Student: What is the target, and where does the binder sit?

Tutor: It is a bacterial JAB domain-containing protein, possibly just one domain of it. A helical minibinder of 93 residues lies across a largely hydrophobic surface with an acidic edge.

Student: Here is the target: MNYLWKQDAIEHAKQCDPEESCGIIGIKNNIKKYYPCKNISNEFKAESFVINPLDWADVEDSVDEIVGIVHSHPQDILEFSESDKYSCKAIDLTFYLVSPKSDKIAVIQPDEIDA

And the starting binder: NIIEVFLELFIELIEKRMDGKLIKELLKIVREGLEKIENDGSEPGSKGMSKLIDRIMDEIDEVLDKVKSPRSRRVIERLARLLFVYAVQAKSQ

Here is the predicted structure of the unmutated complex.
Amino acid sequence: MNYLWKQDAIEHAKQCDPEESCGIIGIKNNIKKYYPCKNISNEFKAESFVINPLDWADVEDSVDEIVGIVHSHPQDILEFSESDKYSCKAIDLTFYLVSPKSDKIAVIQPDEIDA
Amino acid sequence: NIIEVFLELFIELIEKRMDGKLIKELLKIVREGLEKIENDGSEPGSKGMSKLIDRIMDEIDEVLDKVKSPRSRRVIERLARLLFVYAVQAKSQ
Repeated sequence: MNYLWKQDAIEHAKQCDPEESCGIIGIKNNIKKYYPCKNISNEFKAESFVINPLDWADVEDSVDEIVGIVHSHPQDILEFSESDKYSCKAIDLTFYLVSPKSDKIAVIQPDEIDA
Repeated sequence: NIIEVFLELFIELIEKRMDGKLIKELLKIVREGLEKIENDGSEPGSKGMSKLIDRIMDEIDEVLDKVKSPRSRRVIERLARLLFVYAVQAKSQ
């Protein structure tokens, strides 16, 4: 069950490649699931991801708890940017970074980031 | 710009979840907060910018205390914070 959200996140990243995917990890009835969201930054050729707030709200309504944010890097570099670290600390949620090319997932916690 | 698009979608969301008087009060704080972030001289990611966002969120939380639904309070609070985080990031680009 827990490995399915990783597969879904990787598949979503592949579907969006070469654009960055994003999504939310939520728990409902003790089941962790990946919820794909629209990255509205793609319309503006921005280099970061921005989750569609209506998608975020739909996930909030559907789950008992949000436990993580996922985005992809179409390049083969699994390093969180300074922007990612800032967002992670500010939002206070676990960040996951997916590589659609290598099928790898990296993770950072907000308490791992220096203020 | 992308912050205006996010804000428009945020407004659409809160119109379904709040009373009109509370919406006006909330949006005044949000718009003033976005101006404060834009005009602030602090570096993105600095303690000064984080404190500014926290102060804006304190004002928003006072309005959200009047929202009856706990789920609506939680989602609006989180999305408002996300809006300010994105605004800080957009400023640095």

How do they meet?

Tutor: Binder helix 1 runs over the target's Ile40, Val50, Pro53 and Leu54, while helix 4 stretches from the target's Glu60 and Asp61, past Trp56, to Ser83 and Ser87. All structures and binding changes here are predictions, not measurements. Each round mutates the parent, the best design so far.

Student: Round one changes the binder's phenylalanine 10 to leucine and valine 75 to glutamine. What happens?

Tutor: Predicted affinity is much lower. Val75 packs against the target's Ala57 and Glu60, whereas polar glutamine only grazes the acidic edge. Leu10 loses a faint touch on target Pro53, and binder Arg74 loses its salt bridge to Glu60. Either mutation could be responsible.

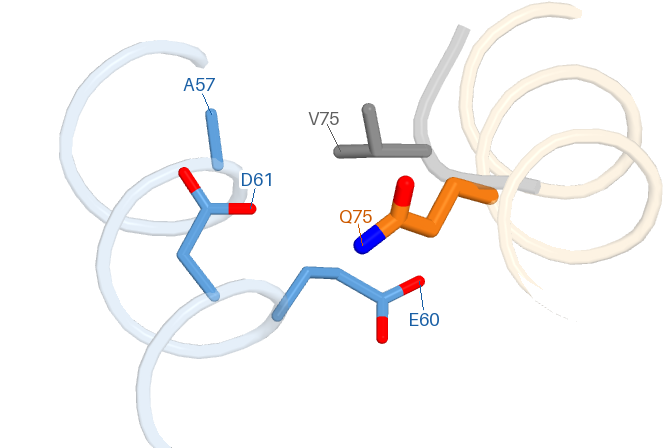
Valine 75 to glutamine near target Ala57, Glu60 and Asp61, with the old side chain gray, the new one orange and target residues blue. The close-ups each come from a single predicted structure, whose polar contacts are dashed; the text follows the consensus of the predictions, so the two can differ.

Student: What about leucine 9 to tryptophan with glycine 45 to methionine?

Tutor: The pair is predicted to diminish binding sharply. Leu9 rests on the target's Pro53 and Leu54, and Gly45, in a loop, brushes target Tyr86. Both replacements add bulk, but the variant has no reliable pose to interpret.

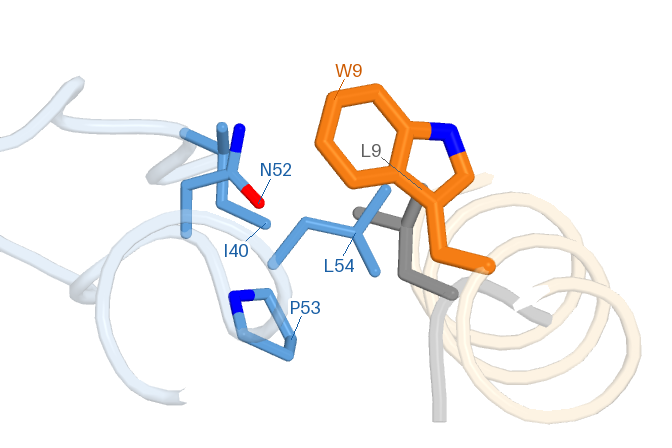
Leucine 9 to tryptophan near target Ile40, Pro53 and Leu54.

Student: Leucine 79 to isoleucine and tyrosine 86 to arginine?

Tutor: Predicted affinity is about unchanged. Ile79 keeps leucine's packing on target Pro53 and Trp56. Arg86 still lies on target Val50, trading tyrosine's hydrogen bond to the Ile51 backbone for bonds to the Phe49 backbone and Ser87, perhaps an even exchange.

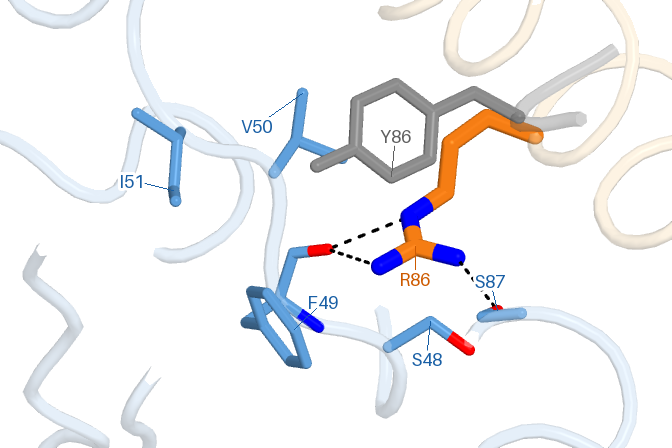
Tyrosine 86 to arginine among target Phe49, Val50, Ile51 and Ser87.

Student: Arginine 17 to tryptophan, plus valine 88 to isoleucine?

Tutor: Predicted affinity is lower. Arg17's salt bridge to target Asp61 disappears, and tryptophan hardly reaches target Ala57. Ile88 packs on target Tyr86 as valine does, so the lost charge pair is the likelier cause.

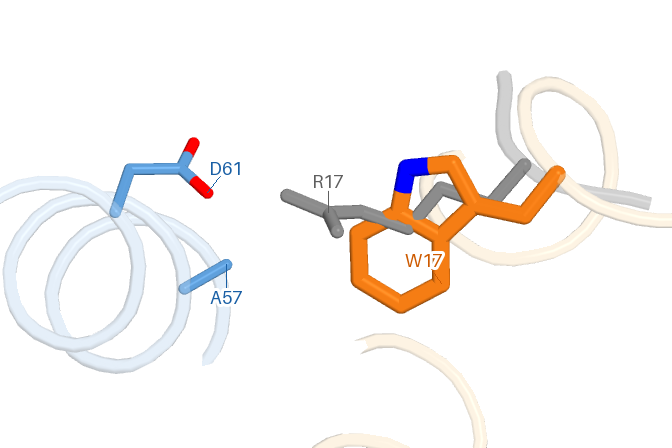
Arginine 17 to tryptophan beside target Ala57 and Asp61.

Student: And arginine 78 to valine with glutamine 93 to arginine?

Tutor: Binding is predicted to stay much the same. Position 78 gives up a salt bridge to target Glu60 but gains packing on Trp56, which may compensate. Arg93, like glutamine, only skims the target loop around Ser48.

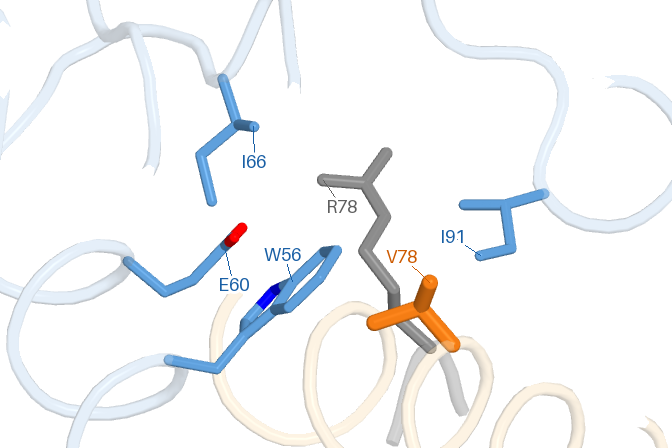
Arginine 78 to valine near target Trp56 and Glu60.

Student: What does isoleucine 2 to valine do alone?

Tutor: It is predicted to boost binding, so it enters the parent. Both side chains pack on the target's Ile40, Ser41, Phe44 and Val50. The smaller one may fit more comfortably, but the contacts do not explain the gain.

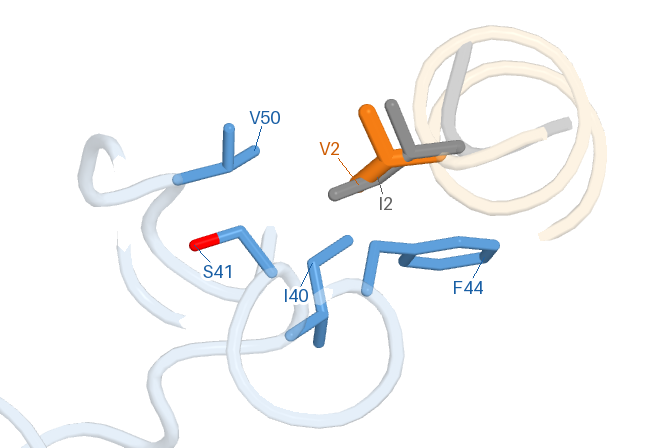
Isoleucine 2 to valine against target Ile40, Ser41, Phe44 and Val50.

Student: Next is glycine 45 to phenylalanine.

Tutor: Predicted affinity is far lower. Glycine's light touch on target Tyr86 gives way to a complex with no trustworthy pose. The binder's loop may lack room for a ring, or need glycine's backbone freedom.

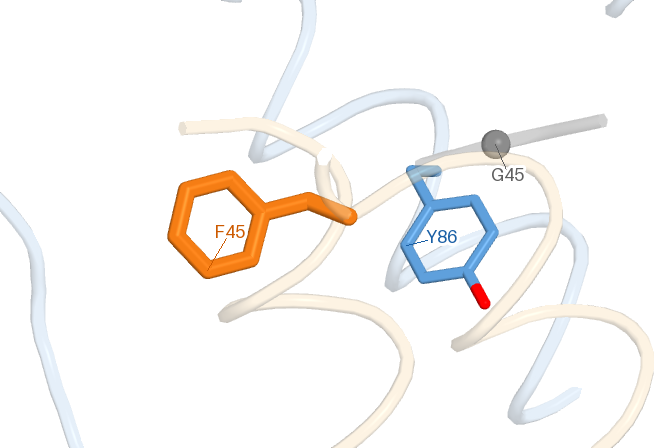
Glycine 45 to phenylalanine near target Tyr86, with the variant laid onto the parent's pose.

Student: Serine 50 to arginine together with tyrosine 86 to phenylalanine?

Tutor: Predicted affinity is higher, and both are carried forward. Ser50, on helix 3, has no lasting target contact, but the longer arginine reaches the target's Lys89 and Ala90. Phe86 gives up the hydrogen bond to target Ile51 and packs on Phe49 as well as Val50, suiting that hydrophobic patch. Binder Arg81 also bonds to the target's Ala90 backbone. The credit cannot be divided.

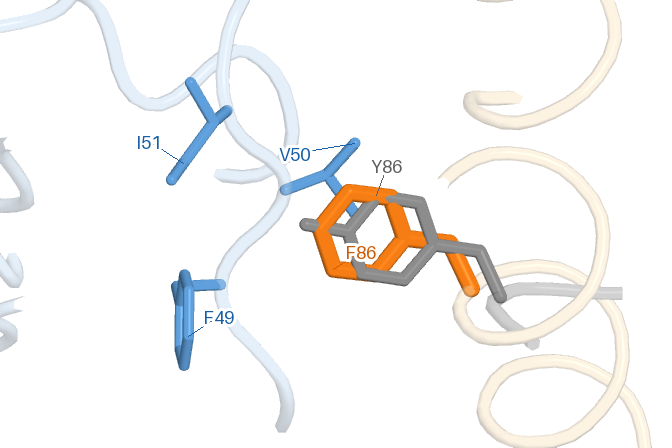
Tyrosine 86 to phenylalanine beside target Phe49, Val50 and Ile51.

Student: Suppose leucine 82 and valine 85 both go to methionine.

Tutor: That is predicted to diminish binding. Met82 keeps the target's Trp56 and Ile91, while Met85 exchanges target Ala90 for Tyr86. Binder Arg81 loses its backbone bond, and Phe86 leaves target Phe49. Flexible chains may fit less snugly than branched ones.

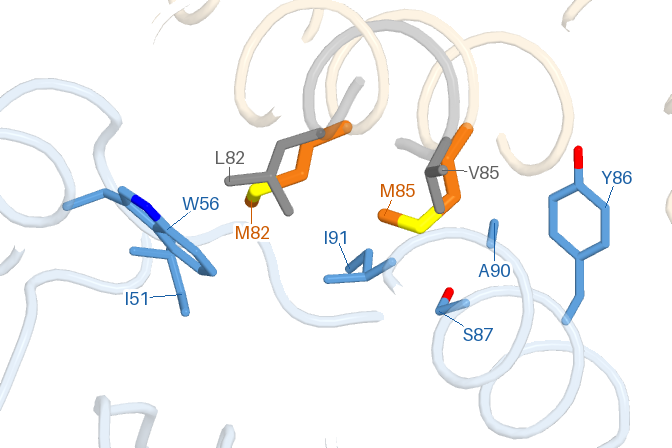
Leucine 82 to methionine and valine 85 to methionine near target Trp56, Tyr86, Ala90 and Ile91.

Student: Leucine 9 to glycine and leucine 82 to histidine?

Tutor: Predicted affinity barely moves, so the parent stays. Glycine surrenders most of the packing on target Pro53 and Leu54. His82 retains target Trp56 and Ile91, adds Val50 and Ile51, and hydrogen-bonds to the Ile51 backbone. A loss and a gain may be cancelling.

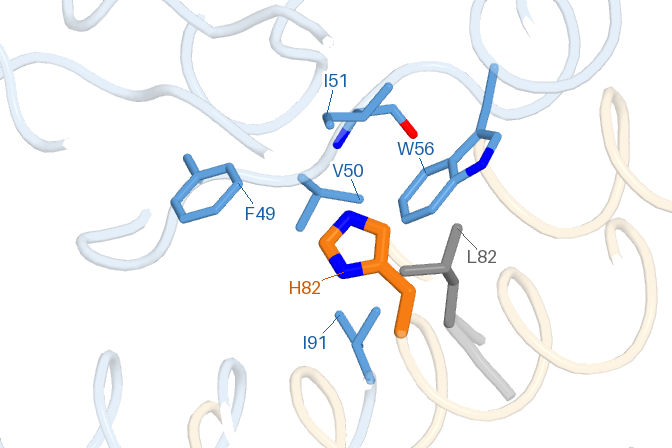
Leucine 82 to histidine among target Val50, Ile51, Trp56 and Ile91.

Student: How about glycine 45 to leucine?

Tutor: On its own it is predicted to diminish binding greatly. The loop's brush with target Tyr86 again gives way to an uncertain pose, suggesting that the trouble extends beyond aromatic rings.

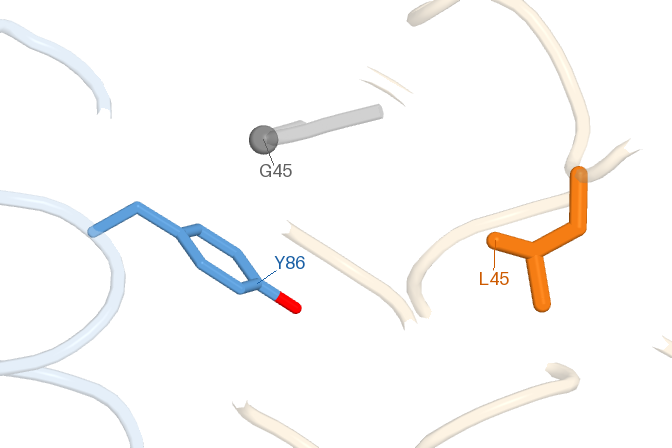
Glycine 45 to leucine near target Tyr86, with the variant laid onto the parent's pose.

Student: Glycine 45 to phenylalanine, now with arginine 74 to lysine?

Tutor: Predicted affinity is much lower. Neither new residue holds a target contact. Lysine keeps the charge but loses arginine's packing and salt bridge with target Glu60. Since Phe45 alone causes a large drop, lysine's share is unknown.

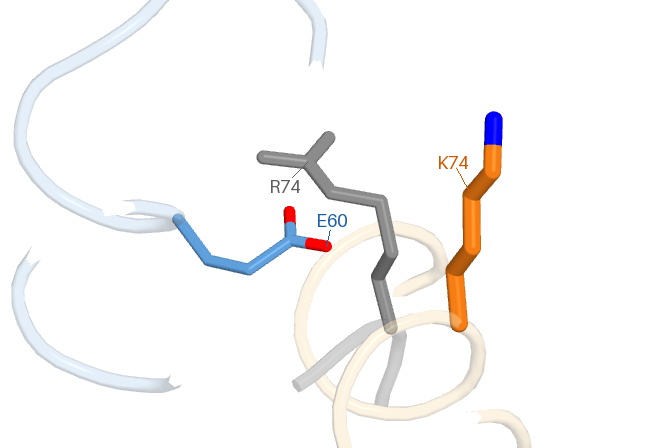
Arginine 74 to lysine near target Glu60.

Student: Phenylalanine 10 to isoleucine and valine 88 to methionine?

Tutor: Together they are predicted to diminish binding severely. The binder adopts a different pose, where Met88 reaches beyond target Tyr86 to Ala90 and Ile91, and Ile10 loses the faint contact with target Pro53. Both rounds replacing Phe10 fare badly, so its ring may support the binder's fold, though neither isolates it.

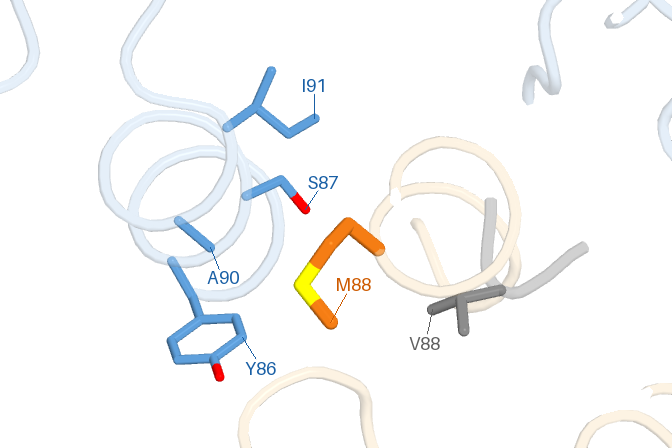
Valine 88 to methionine near target Tyr86, Ser87, Ala90 and Ile91, with the old binder laid onto the new pose.

Student: Arginine 78 to histidine with glutamine 89 to asparagine?

Tutor: This pair is predicted to boost binding and joins the parent. By now Arg78 only packs on target Trp56; histidine does that while also packing on and hydrogen-bonding to Glu60. The shorter Asn89 keeps bonds to the target's Ser83 and Ser87 side chains but drops the one to Ser83's backbone. Histidine's dual role is a plausible cause, though not separately tested.

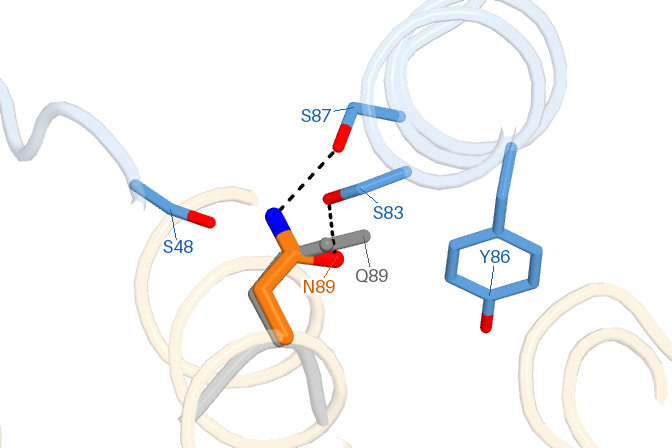
Glutamine 89 to asparagine near target Ser83 and Ser87.

Student: Arginine 71 to histidine and arginine 81 to glutamate?

Tutor: Predicted affinity is lower. Arg71 hydrogen-bonds to the target backbone at Glu60, Asp61 and Val63, whereas histidine bonds only to Asp61 and packs on Glu60. Glutamate cannot donate Arg81's bond to the target's Ala90 backbone. Both sites probably favor a long hydrogen-bond donor.

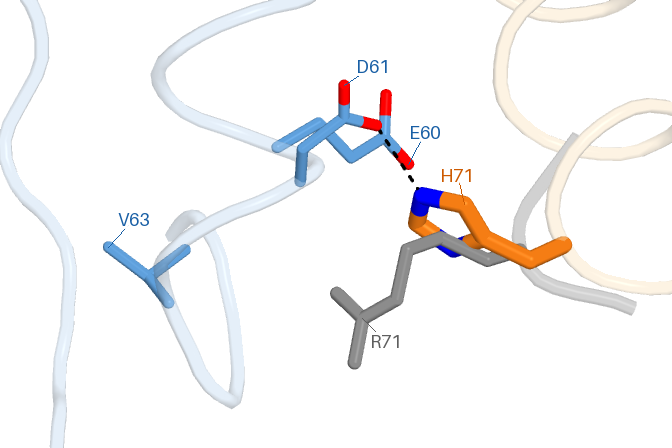
Arginine 71 to histidine beside target Glu60, Asp61 and Val63.

Student: Isoleucine 53 to tryptophan with arginine 81 to methionine?

Tutor: These are predicted to diminish binding. Ile53 only grazes target Tyr86, while tryptophan packs on Ala90. Met81 trades the backbone bond for packing on target Ile91. Binder Arg50 loses the target's Lys89, Ala90 and Ala115, perhaps crowded out by the new ring.

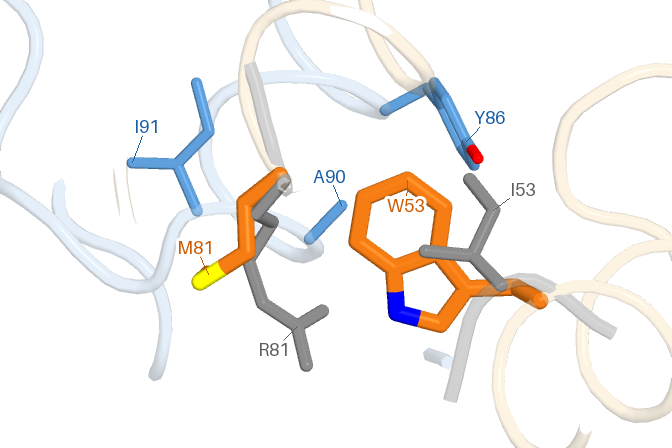
Isoleucine 53 to tryptophan and arginine 81 to methionine near target Tyr86, Ala90 and Ile91.

Student: Serine 46 to valine and phenylalanine 86 to tyrosine?

Tutor: Predicted affinity is far lower. Val46 packs on target Tyr86, which serine hardly touches. The binder's Tyr86 regains its bond to the target's Ile51 backbone but loses packing on Phe49 and Ile51, and binder Val2 slips off target Ile40 and Val50. Earlier parents tolerate that tyrosine, so the loop mutation may matter too.

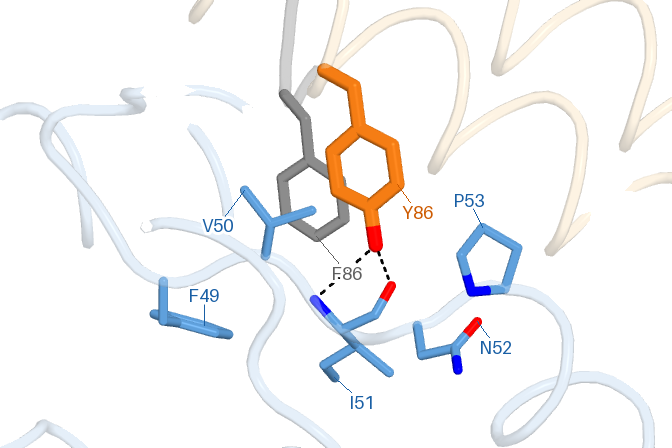
Phenylalanine 86 to tyrosine beside target Phe49, Val50 and Ile51.

Student: What if leucine 9 and leucine 82 both go to phenylalanine?

Tutor: Binding is predicted to diminish steeply. The pose shifts, with Phe9 leaving the target's Pro53 and Leu54 for Ile40 and Phe44. Phe82 adds target Phe49, Val50 and Ile51 to Trp56 and Ile91, but binder Val2 and Phe6 lose target Ile40. The rings seem to gain contacts by displacing their neighbors.

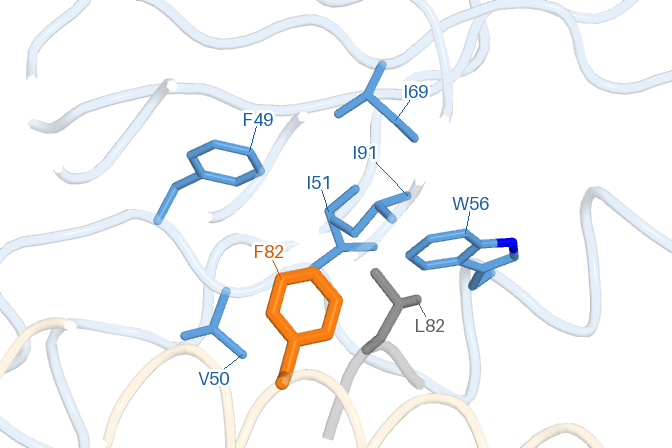
Leucine 82 to phenylalanine among target Phe49, Val50, Ile51, Trp56 and Ile91.

Student: And leucine 79 to methionine?

Tutor: Predicted affinity is much lower. Methionine still packs on target Pro53 and Trp56, so local contacts do not explain it. Elsewhere, binder Leu13 loses target Leu54, and Arg50 loses target Lys89 and Ala90. Since isoleucine seems tolerated, this spot may need a compact, branched shape.

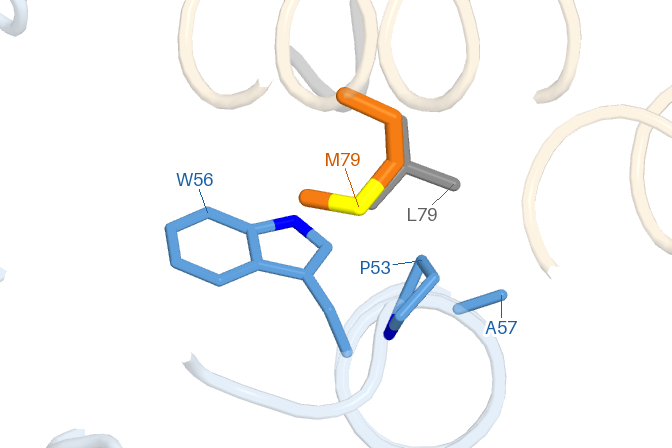
Leucine 79 to methionine against target Pro53, Trp56 and Ala57.

Student: Which design comes out best?

Tutor: The parent from round fourteen, carrying Val2, Arg50, His78, Phe86 and Asn89. Its modelled interface is confident, and its predicted affinity is far higher than the starting binder's.

Its sequence is: NVIEVFLELFIELIEKRMDGKLIKELLKIVREGLEKIENDGSEPGSKGMRKLIDRIMDEIDEVLDKVKSPRSRRVIEHLARLLFVFAVNAKSQ

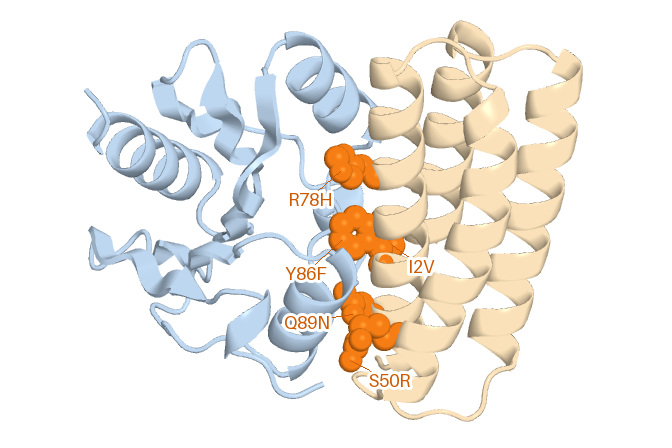
The final complex, with the target pale blue, the binder pale orange and side chains that differ from the start as orange spheres.

Student: So what does this target want from a binder?

Tutor: The predictions favor closely fitted hydrophobic side chains in the middle: binder Val2 and Phe6 on the target's Ile40 and Val50, Leu9 and Leu13 around its Leu54, Val75 on its Ala57, Leu79 and Leu82 on its Trp56, Val85 on its Ile91, and Phe86 on its Phe49 and Val50.

Around the rim they favor hydrogen-bond donors: binder Arg17, Arg71 and His78 at the target's acidic Glu60 and Asp61, Arg50 and Arg81 near its Ala90, and Asn89 at its Ser83 and Ser87. Many of these preferences rest on paired mutations and remain tentative.

The clearest predicted penalties come from bulk at binder Gly45 and methionine at 79. Large rings at position 9 and replacements for Phe10 also look best avoided, as do extra contacts that cost the binder its existing fit.